Side-chain replacements in a nanobody designed against Cas2

The target is the archaeal CRISPR-associated endoribonuclease Cas2: MLTLVIYDITDDELRGRVAGFLKSKGLKRIQKSAFIGELADGDRASVEAGLRLLVRNSDRVNIQVFPLTPASYNRRSVIGVEYRYDDEGYLL

The starting nanobody, numbered sequentially rather than by an antibody scheme: QVQLQESGGGLVQAGGSLRLSCAASGNISSFDALGWYRQAPGKEREFVAGIRKGKTSYADSVKGRFTISRDNAKNTVYLQMNSLKPEDTAVYYCAALDLRDAEVYWGQGTQVTVSS

Backbone model:
């Protein structure tokens, strides 16, 4: 199932670990703090479990995981310039 | 391959206590986080307790009743469960997060049944 993960994480080190984890699970960065990709139900459950273990004892963390249909994603509007991100989330 | 094995589950009366153990085949100090999840019949697996960088955390439903701990020398994670309620009835799973391979490793689960 197509899965969108968005987050707001104050701690820089933890934010980097979350981004690295999502990338290693095959998700692609689409915004500075947003990743999307196809995850089978078992992989999605593991990603959610891993995120909870990683951030649970941190104060200033919000992570939202959305199951999307391909139709809903394909109907999105992209406003502004196209950005490409490197592995650390910096614009190229 | 990392293997986790839970033990210590069983049948207990409400108000009783159990201690779950999770033995790891690898060095538990090398994991980025360790924890316990549970799954009741017909429900999704839910977070119970976790430990990362020496700090513990708990689901609201178990705070004050459950305690997670670890013994690095024995490669073991524990869940002390006190003041058990029928709502705590579930299969309990040990979990370990390894960021090096981006995997969560799971045990096979141990059944905890709390009768009224």
């Amino acid at each position: 199932m197509l899965t969108l993960v968005i987050y707001d994480i104050t701690d820089d080190e933890l934010r980097g670990r979350v981004a690295g984890f999502l990338k290693s699970k095959g998700l692609k960065r689409i915004q500075k703090s947003a990743f999307i990709g196809e995850l089978a139900d078992g992989d999605r459950a593991s990603v959610e479990a891993g995120l909870r273990l990683l951030v649970r004892n941190s104060d200033r963390v919000n992570i939202q995981v959305f199951p999307l249909t391909p139709a809903s994603y394909n109907r999105r509007s992209v406003i502004g310039v196209e950005y490409r991100y490197d592995d650390e989330g910096y614009l190229l | 391959q990392v293997q986790l094995q839970e033990s210590g589950g069983g049948l207990v009366q409400a108000g009783g206590s159990l201690r779950l153990s999770c033995a790891a085949s690898g060095n538990i100090s090398s994991f980025d986080a360790l924890g316990w999840y549970r799954q009741a019949p017909g429900k999704e697996r839910e977070f119970v307790a976790g430990i990362r960088k020496g700090k513990t955390s708990y689901a609201d439903s178990v705070k004050g009743r459950f305690t997670i701990s670890r013994d690095n020398a024995k490669n073991t994670v524990y869940l002390q469960m006190n003041s058990l309620k029928p709502e705590d009835t579930a299969v309990y799973y040990c979990a370990a997060l390894d960021l090096r391979d981006a995997e969560v490793y799971w045990g096979q689960g141990t059944q905890v049944t709390v009768s009224s």

All structures and binding effects here are computed predictions, not laboratory measurements.

Problem: The starting nanobody is the template. What happens with lysine in place of Gly35, which grazes target Leu53, and phenylalanine in place of CDR3 Leu97, which rests on target Phe21, Gly50 and Leu54?

Solution: The variant is a far poorer predicted binder, with no reliable binding pose. Either larger side chain might crowd the target helices.

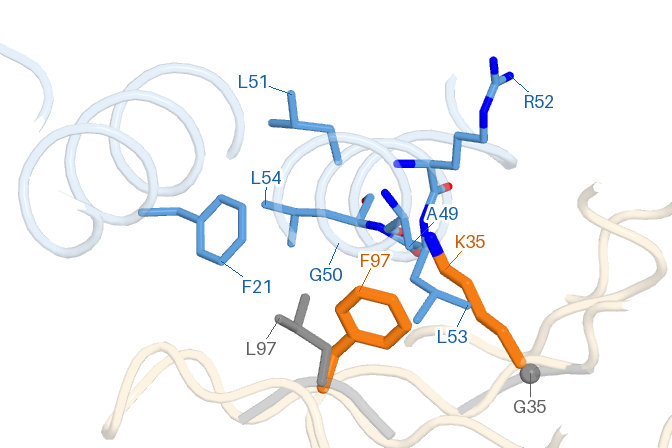
Lys35 and Phe97 overlaid on the template's pose near target Phe21, Leu53 and Leu54, with old side chains gray, new ones orange and target residues blue. Dashes in these pictures mark polar contacts in a single prediction; only those that persist from model to model count as bonds in the text.

Problem: CDR3 Ala102 touches target Phe21, Ser24 and Lys25, while Val104 brushes target Ser46, Ala49, Gly50 and Leu53. How do serine in place of Ala102 and glutamine in place of Val104 fare?

Solution: Together they are expected to hurt badly, and the pose becomes uncertain. Polar groups may be costly to bury here, though neither replacement is isolated.

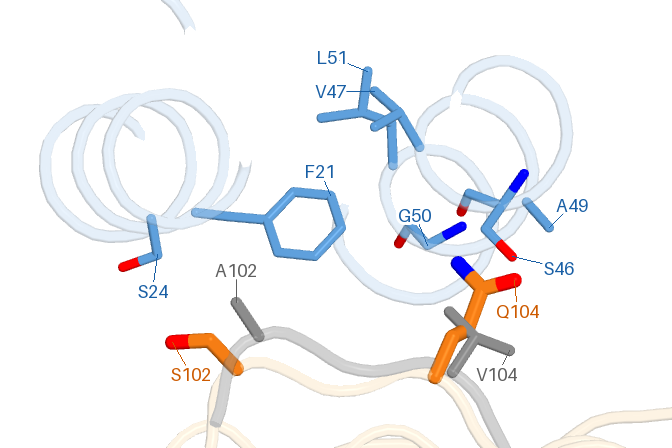
Ser102 and Gln104 overlaid on the template's pose beside target Phe21, Ser24 and Ala49.

Problem: CDR2 Lys53 forms a salt bridge with target Glu13 and lies near target Arg17. What does glycine in place of Lys53 do?

Solution: Predicted binding is about the same, and the template stays. Glycine makes no lasting contact, while binder Phe47 now meets target Arg52. Losing attraction to the glutamate may be offset by losing repulsion from Arg17.

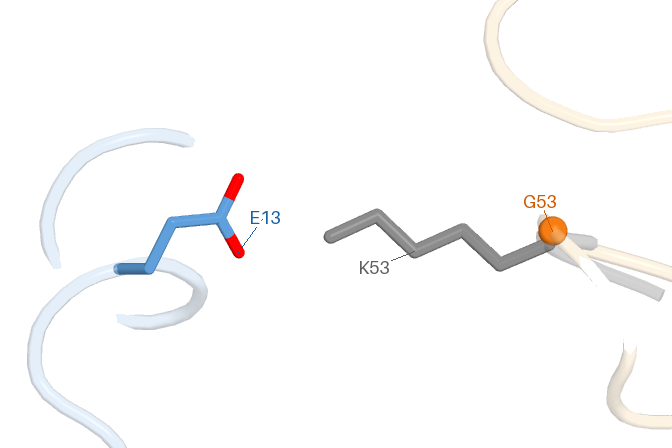
Glycine in place of Lys53, with target Glu13.

Problem: In CDR3, Asp98 has no lasting target contact, and Glu103 forms a salt bridge with target Lys25. What follows from serine in place of Asp98 and glutamine in place of Glu103?

Solution: This is a better predicted binder and becomes the template. Ser98 stays clear of the target, Gln103 only grazes target Phe21, and some contacts with target Asn57 and Phe21 disappear. The contacts do not explain the gain, and neither replacement can claim it alone.

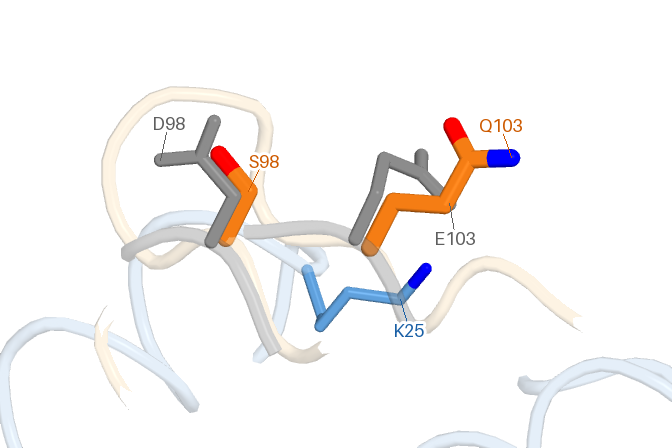
Ser98 and Gln103, with target Lys25.

Problem: In CDR2, Gly50 lightly touches target Leu53, and Thr56 skims target Asn57. What is the effect of lysine in place of Gly50 with serine in place of Thr56?

Solution: The pair is expected to hurt severely, leaving no dependable pose. Lysine is the more drastic change and the likelier cause.

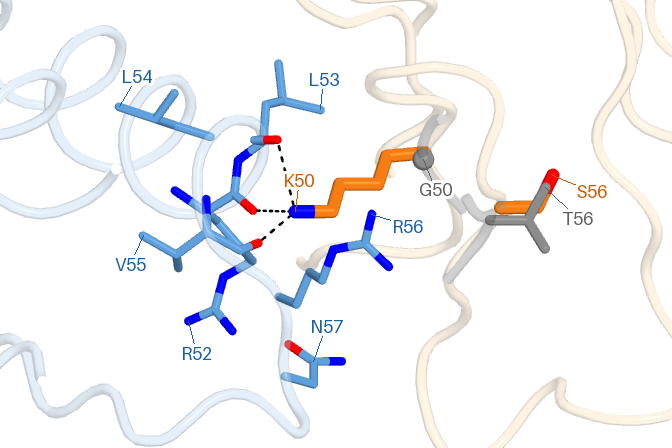
Lys50 and Ser56, with target residues Arg52 through Asn57.

Problem: What about lysine in place of Gly50 alone, beside target Leu53?

Solution: Again the variant is a far poorer predicted binder without a trustworthy pose, so lysine suffices for the loss. A long, charged side chain probably finds neither room nor a partner here.

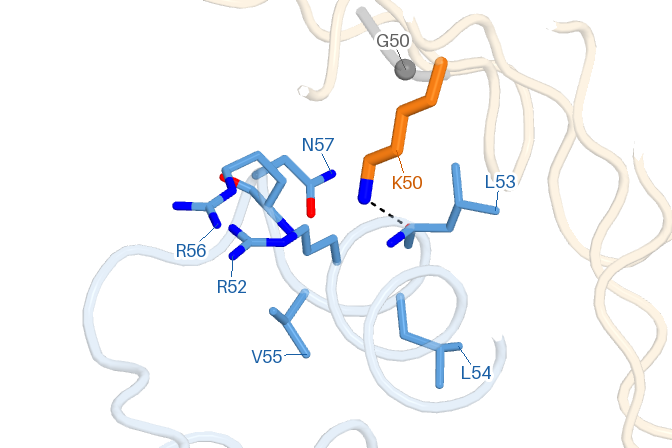
Lysine in place of Gly50, near target Leu53 and Leu54.

Problem: Val104 makes glancing contact with target Ser46, Ala49 and Gly50. How does phenylalanine in place of Val104 perform?

Solution: It is expected to hurt greatly, and no convincing pose emerges. Small target residues let this helix come close, perhaps too close for anything much longer than valine.

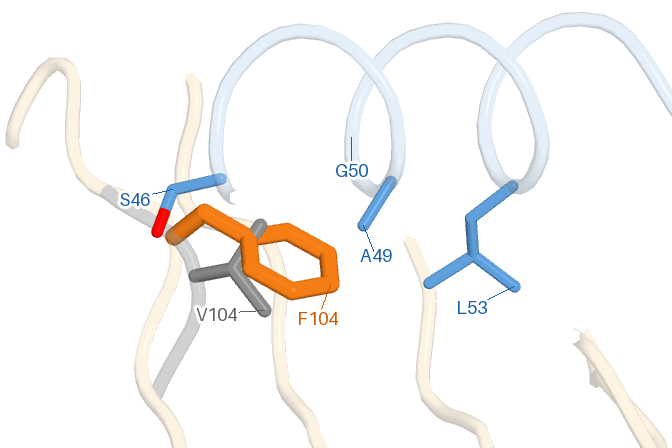
Phenylalanine in place of Val104, beside target Ser46, Ala49, Gly50 and Leu53.

Problem: Ala102 now rests on target Ser24, and its backbone hydrogen-bonds to target Lys25. What comes of tryptophan in place of Ala102?

Solution: A much poorer predicted binder results. Tryptophan keeps those contacts and adds target Gly20 and Phe21. However, binder Leu99 leaves Phe21, and binder Leu97 trades target Gly50 for Leu53. The ring may displace the loop's existing hydrophobic packing.

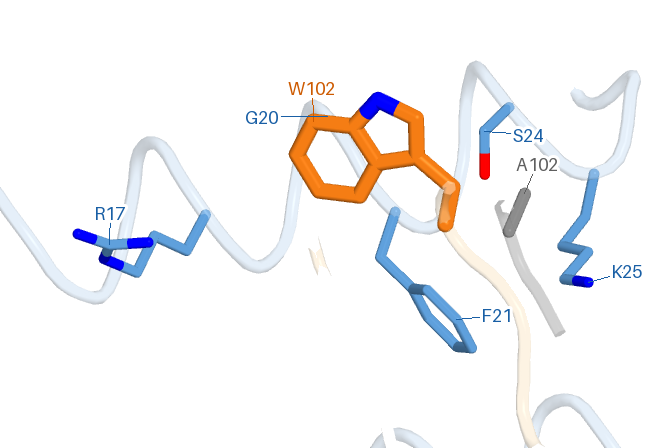
Tryptophan in place of Ala102, near target Gly20, Phe21, Ser24 and Lys25.

Problem: CDR2 Ser57 lies against target Arg56, and Ala102 against target Ser24. What do tyrosine in place of Ser57 and phenylalanine in place of Ala102 yield?

Solution: They yield a far poorer predicted binder whose pose is unresolved. Crowding at 102 would fit the tryptophan result, but the tyrosine may contribute.

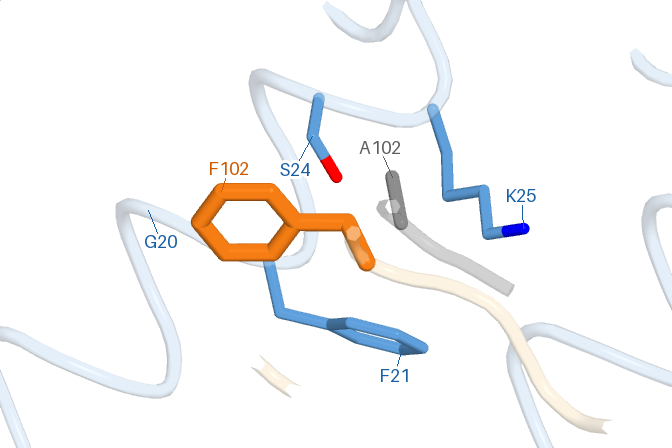
Phenylalanine in place of Ala102, near target Gly20, Phe21, Ser24 and Lys25.

Problem: CDR3 Leu99 nestles against target Arg17, Phe21 and Leu54. How does isoleucine in place of Leu99 fare with phenylalanine in place of Ser57, next to target Arg56?

Solution: The combination is expected to hurt badly, with no reliable pose. Isoleucine branches nearer the backbone and may fit less well, or the ring may be too large.

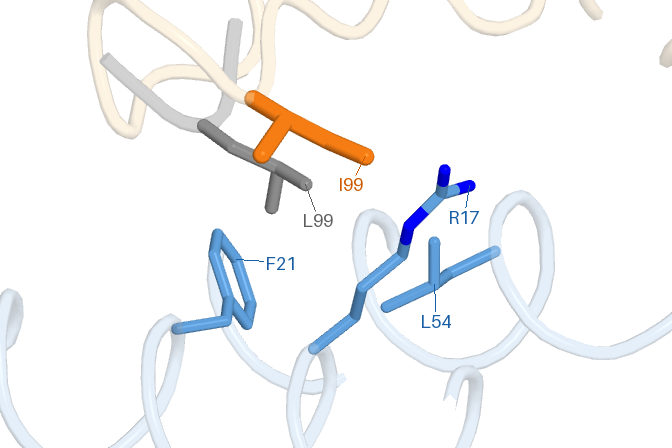
Isoleucine in place of Leu99, with target Arg17, Phe21 and Leu54.

Problem: CDR1 Ala33 sits against target Leu53. What happens with threonine in place of Ala33?

Solution: This modest enlargement makes a far poorer predicted binder that cannot be placed with confidence. The extra methyl and hydroxyl probably overfill a snug, nonpolar contact.

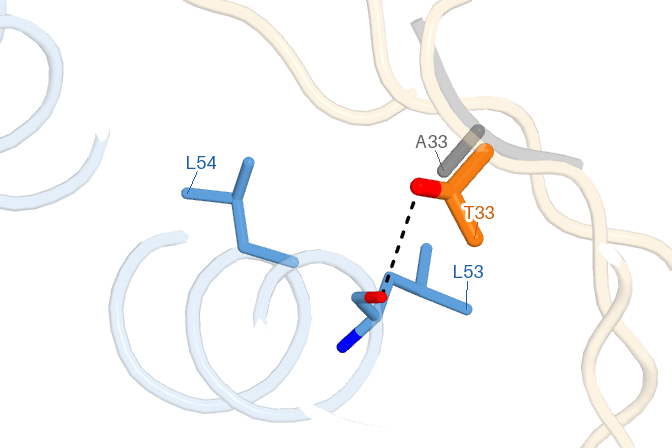
Threonine in place of Ala33, beside target Leu53 and Leu54.

Problem: Binder Arg52, in CDR2, lies near target Arg17, leans on target Leu54 and hydrogen-bonds to that leucine's backbone. What is the effect of phenylalanine in place of Arg52, with tyrosine in place of Gly35 beside target Leu53?

Solution: A large loss is predicted, and the pose is uncertain. Phenylalanine cannot donate that hydrogen bond, and tyrosine may lack room; either could be responsible.

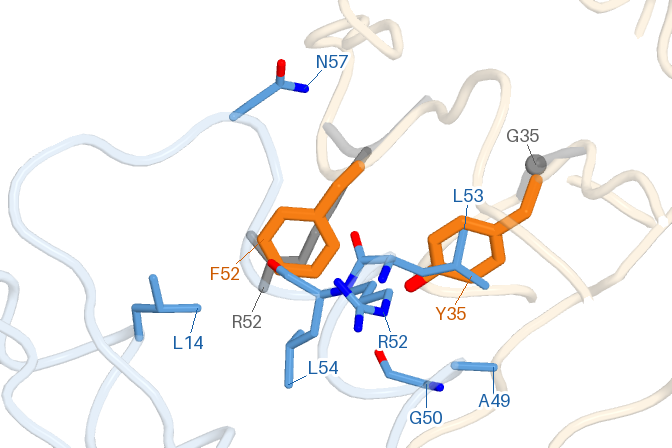
Phe52 and Tyr35 overlaid on the template's pose near target Leu14, Leu53 and Leu54.

Problem: What about methionine in place of Arg52, against target Leu54, with aspartate in place of Thr56, which skims target Asn57?

Solution: These are expected to hurt considerably. Aspartate still skims Asn57, and methionine still touches Leu54 but loses the hydrogen bond. That bond may matter more than relief from target Arg17's charge, although the aspartate could share the blame.

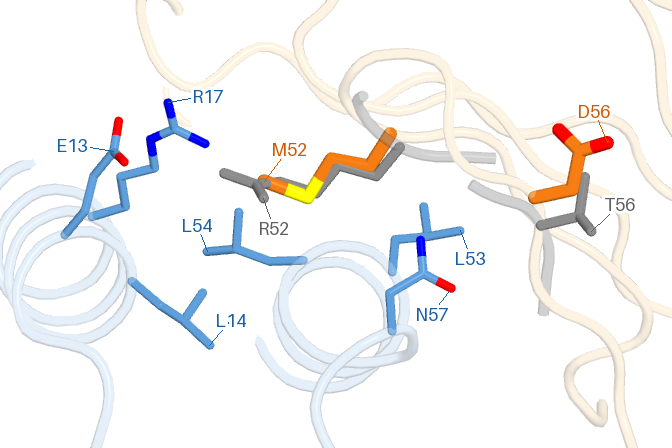
Met52 and Asp56, with target Glu13, Arg17, Leu54 and Asn57.

Problem: CDR1 Phe31 has no lasting contact with the target. What does leucine in place of Phe31 do?

Solution: It is expected to help, and this variant becomes the template. Leucine makes no steady contact either, but binder Arg52 gains a salt bridge with target Glu13 and nears target Arg56. Binder Phe47 shifts from target Arg56 to target Arg52, and binder Lys55 and Tyr58 lose backbone hydrogen bonds to target Asn57 and Arg56, respectively. The benefit seems indirect, perhaps through how the neighboring loops settle.

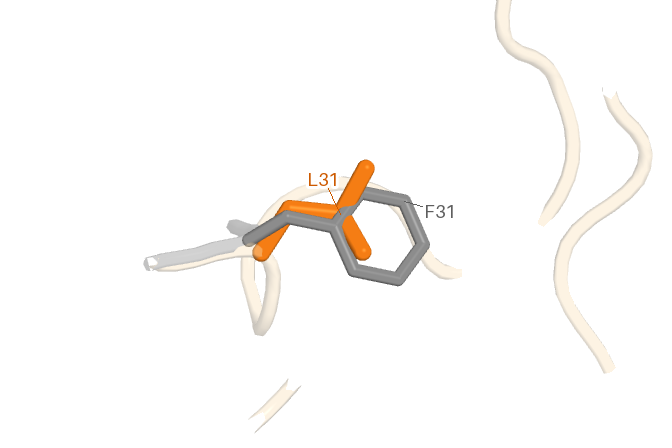
Leucine in place of Phe31, with no target residue close enough to draw.

Problem: Binder Arg52 now pairs with target Glu13, hydrogen-bonds to target Leu54's backbone and touches Leu54 and target Arg56. How does proline in place of Arg52 compare?

Solution: It is a poorer predicted binder. Proline keeps the packing but neither polar interaction, and binder Val104 loses target Leu53. Arginine's polar bonds appear to outweigh repulsion from nearby target arginines, though proline also constrains the backbone.

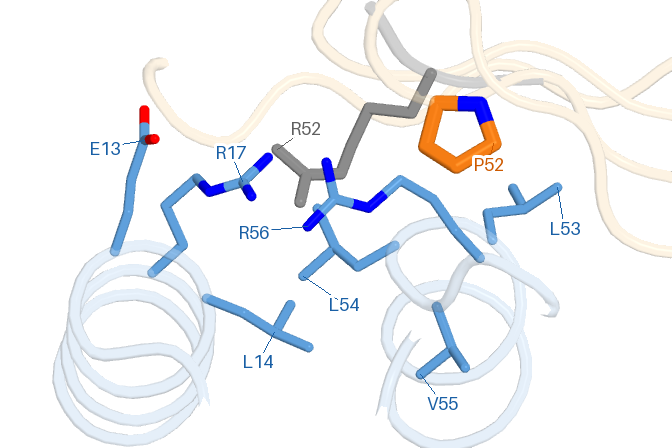
Proline in place of Arg52, with target Glu13, Arg17, Leu54 and Arg56.

Problem: Leu97 contacts target Phe21, Gly50, Leu53 and Leu54. What follows from valine in place of Leu97?

Solution: The replacement is expected to hurt. Valine reaches the same residues and binder Ala33 gains target Leu54, but binder Val104 loses target Ala49 and Leu53. Leucine's size and shape probably fit this hydrophobic patch best.

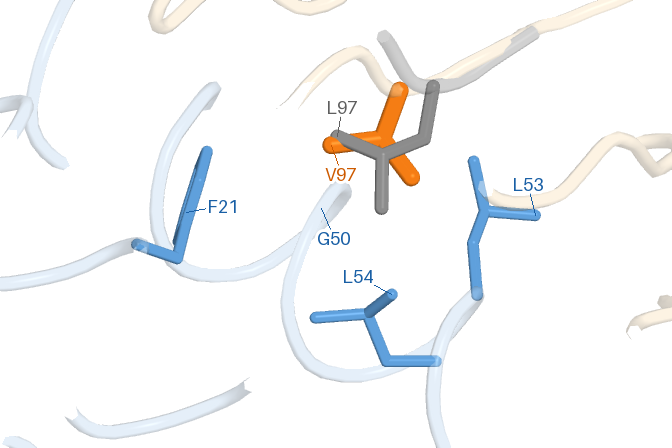
Valine in place of Leu97, among target Phe21, Gly50, Leu53 and Leu54.

Problem: Ala102 still touches target Ser24 and hydrogen-bonds to target Lys25. How does tryptophan in place of Ala102 fare in the Leu31 template?

Solution: Here too it is a far poorer predicted binder. The ring adds target Arg17, Gly20 and Phe21, while binder Leu97 loses target Gly50 and Leu53, and binder Arg52 loses its hydrogen bond to target Leu54. New contacts apparently come at the expense of better ones.

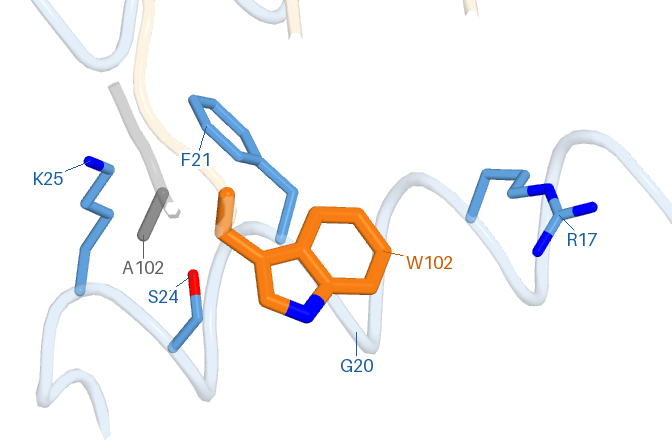
Tryptophan in place of Ala102, near target Arg17, Gly20, Phe21, Ser24 and Lys25.

Problem: Gly35 lightly touches target Leu53, and Thr56 shares a backbone-to-backbone hydrogen bond with target Asn57. What results from serine in place of Gly35 and valine in place of Thr56?

Solution: The pair is expected to hurt severely, leaving no credible pose. Even serine may be too large at 35, but neither position has been changed alone.

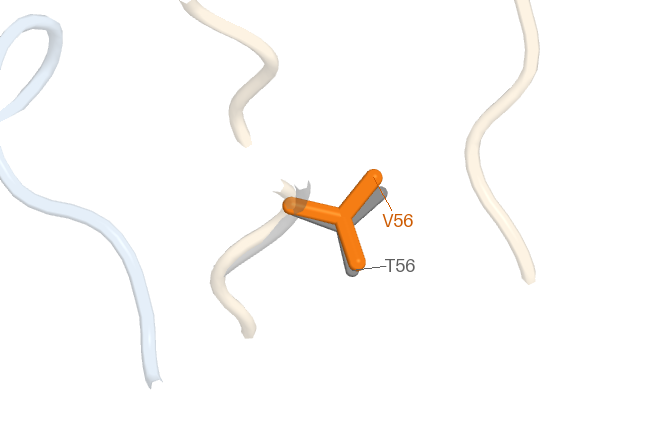
Valine in place of Thr56, overlaid on the template's pose, with no target residue close enough to draw.

The best design carries leucine in place of Phe31, serine in place of Asp98 and glutamine in place of Glu103. It is a far better predicted binder than the start, with a confidently modelled interface: QVQLQESGGGLVQAGGSLRLSCAASGNISSLDALGWYRQAPGKEREFVAGIRKGKTSYADSVKGRFTISRDNAKNTVYLQMNSLKPEDTAVYYCAALSLRDAQVYWGQGTQVTVSS

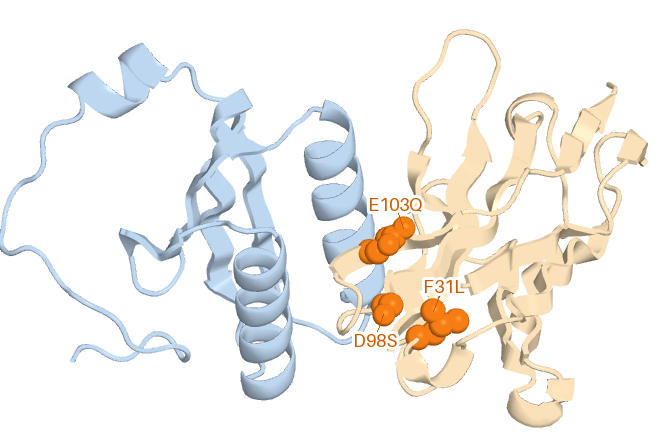
The final complex, with the target pale blue, the binder pale orange and the changed side chains as orange spheres.

The predictions favor a close hydrophobic fit against the target helices. Binder Leu97 and Leu99 cover target Phe21 and Leu54, while binder Ala33, Tyr37, Val104 and Trp106, the aromatics untested, meet target Ala49 or Leu53. Binder position 52 favors arginine, which reaches target Glu13 and the backbone of target Leu54, and binder residues 55 to 58 follow the target loop from Val55 to Asn57. The salt bridges of binder Lys53 and the original Glu103 appear dispensable.

Above all, the predictions favor avoiding added bulk: keep alanine at binder positions 33 and 102, glycine at 50 and valine at 104. Glycine at 35 and serine at 57 also look safest, on the evidence of paired replacements only. The predicted gains lie at the margins, with leucine at 31 and the neutral pair Ser98 and Gln103.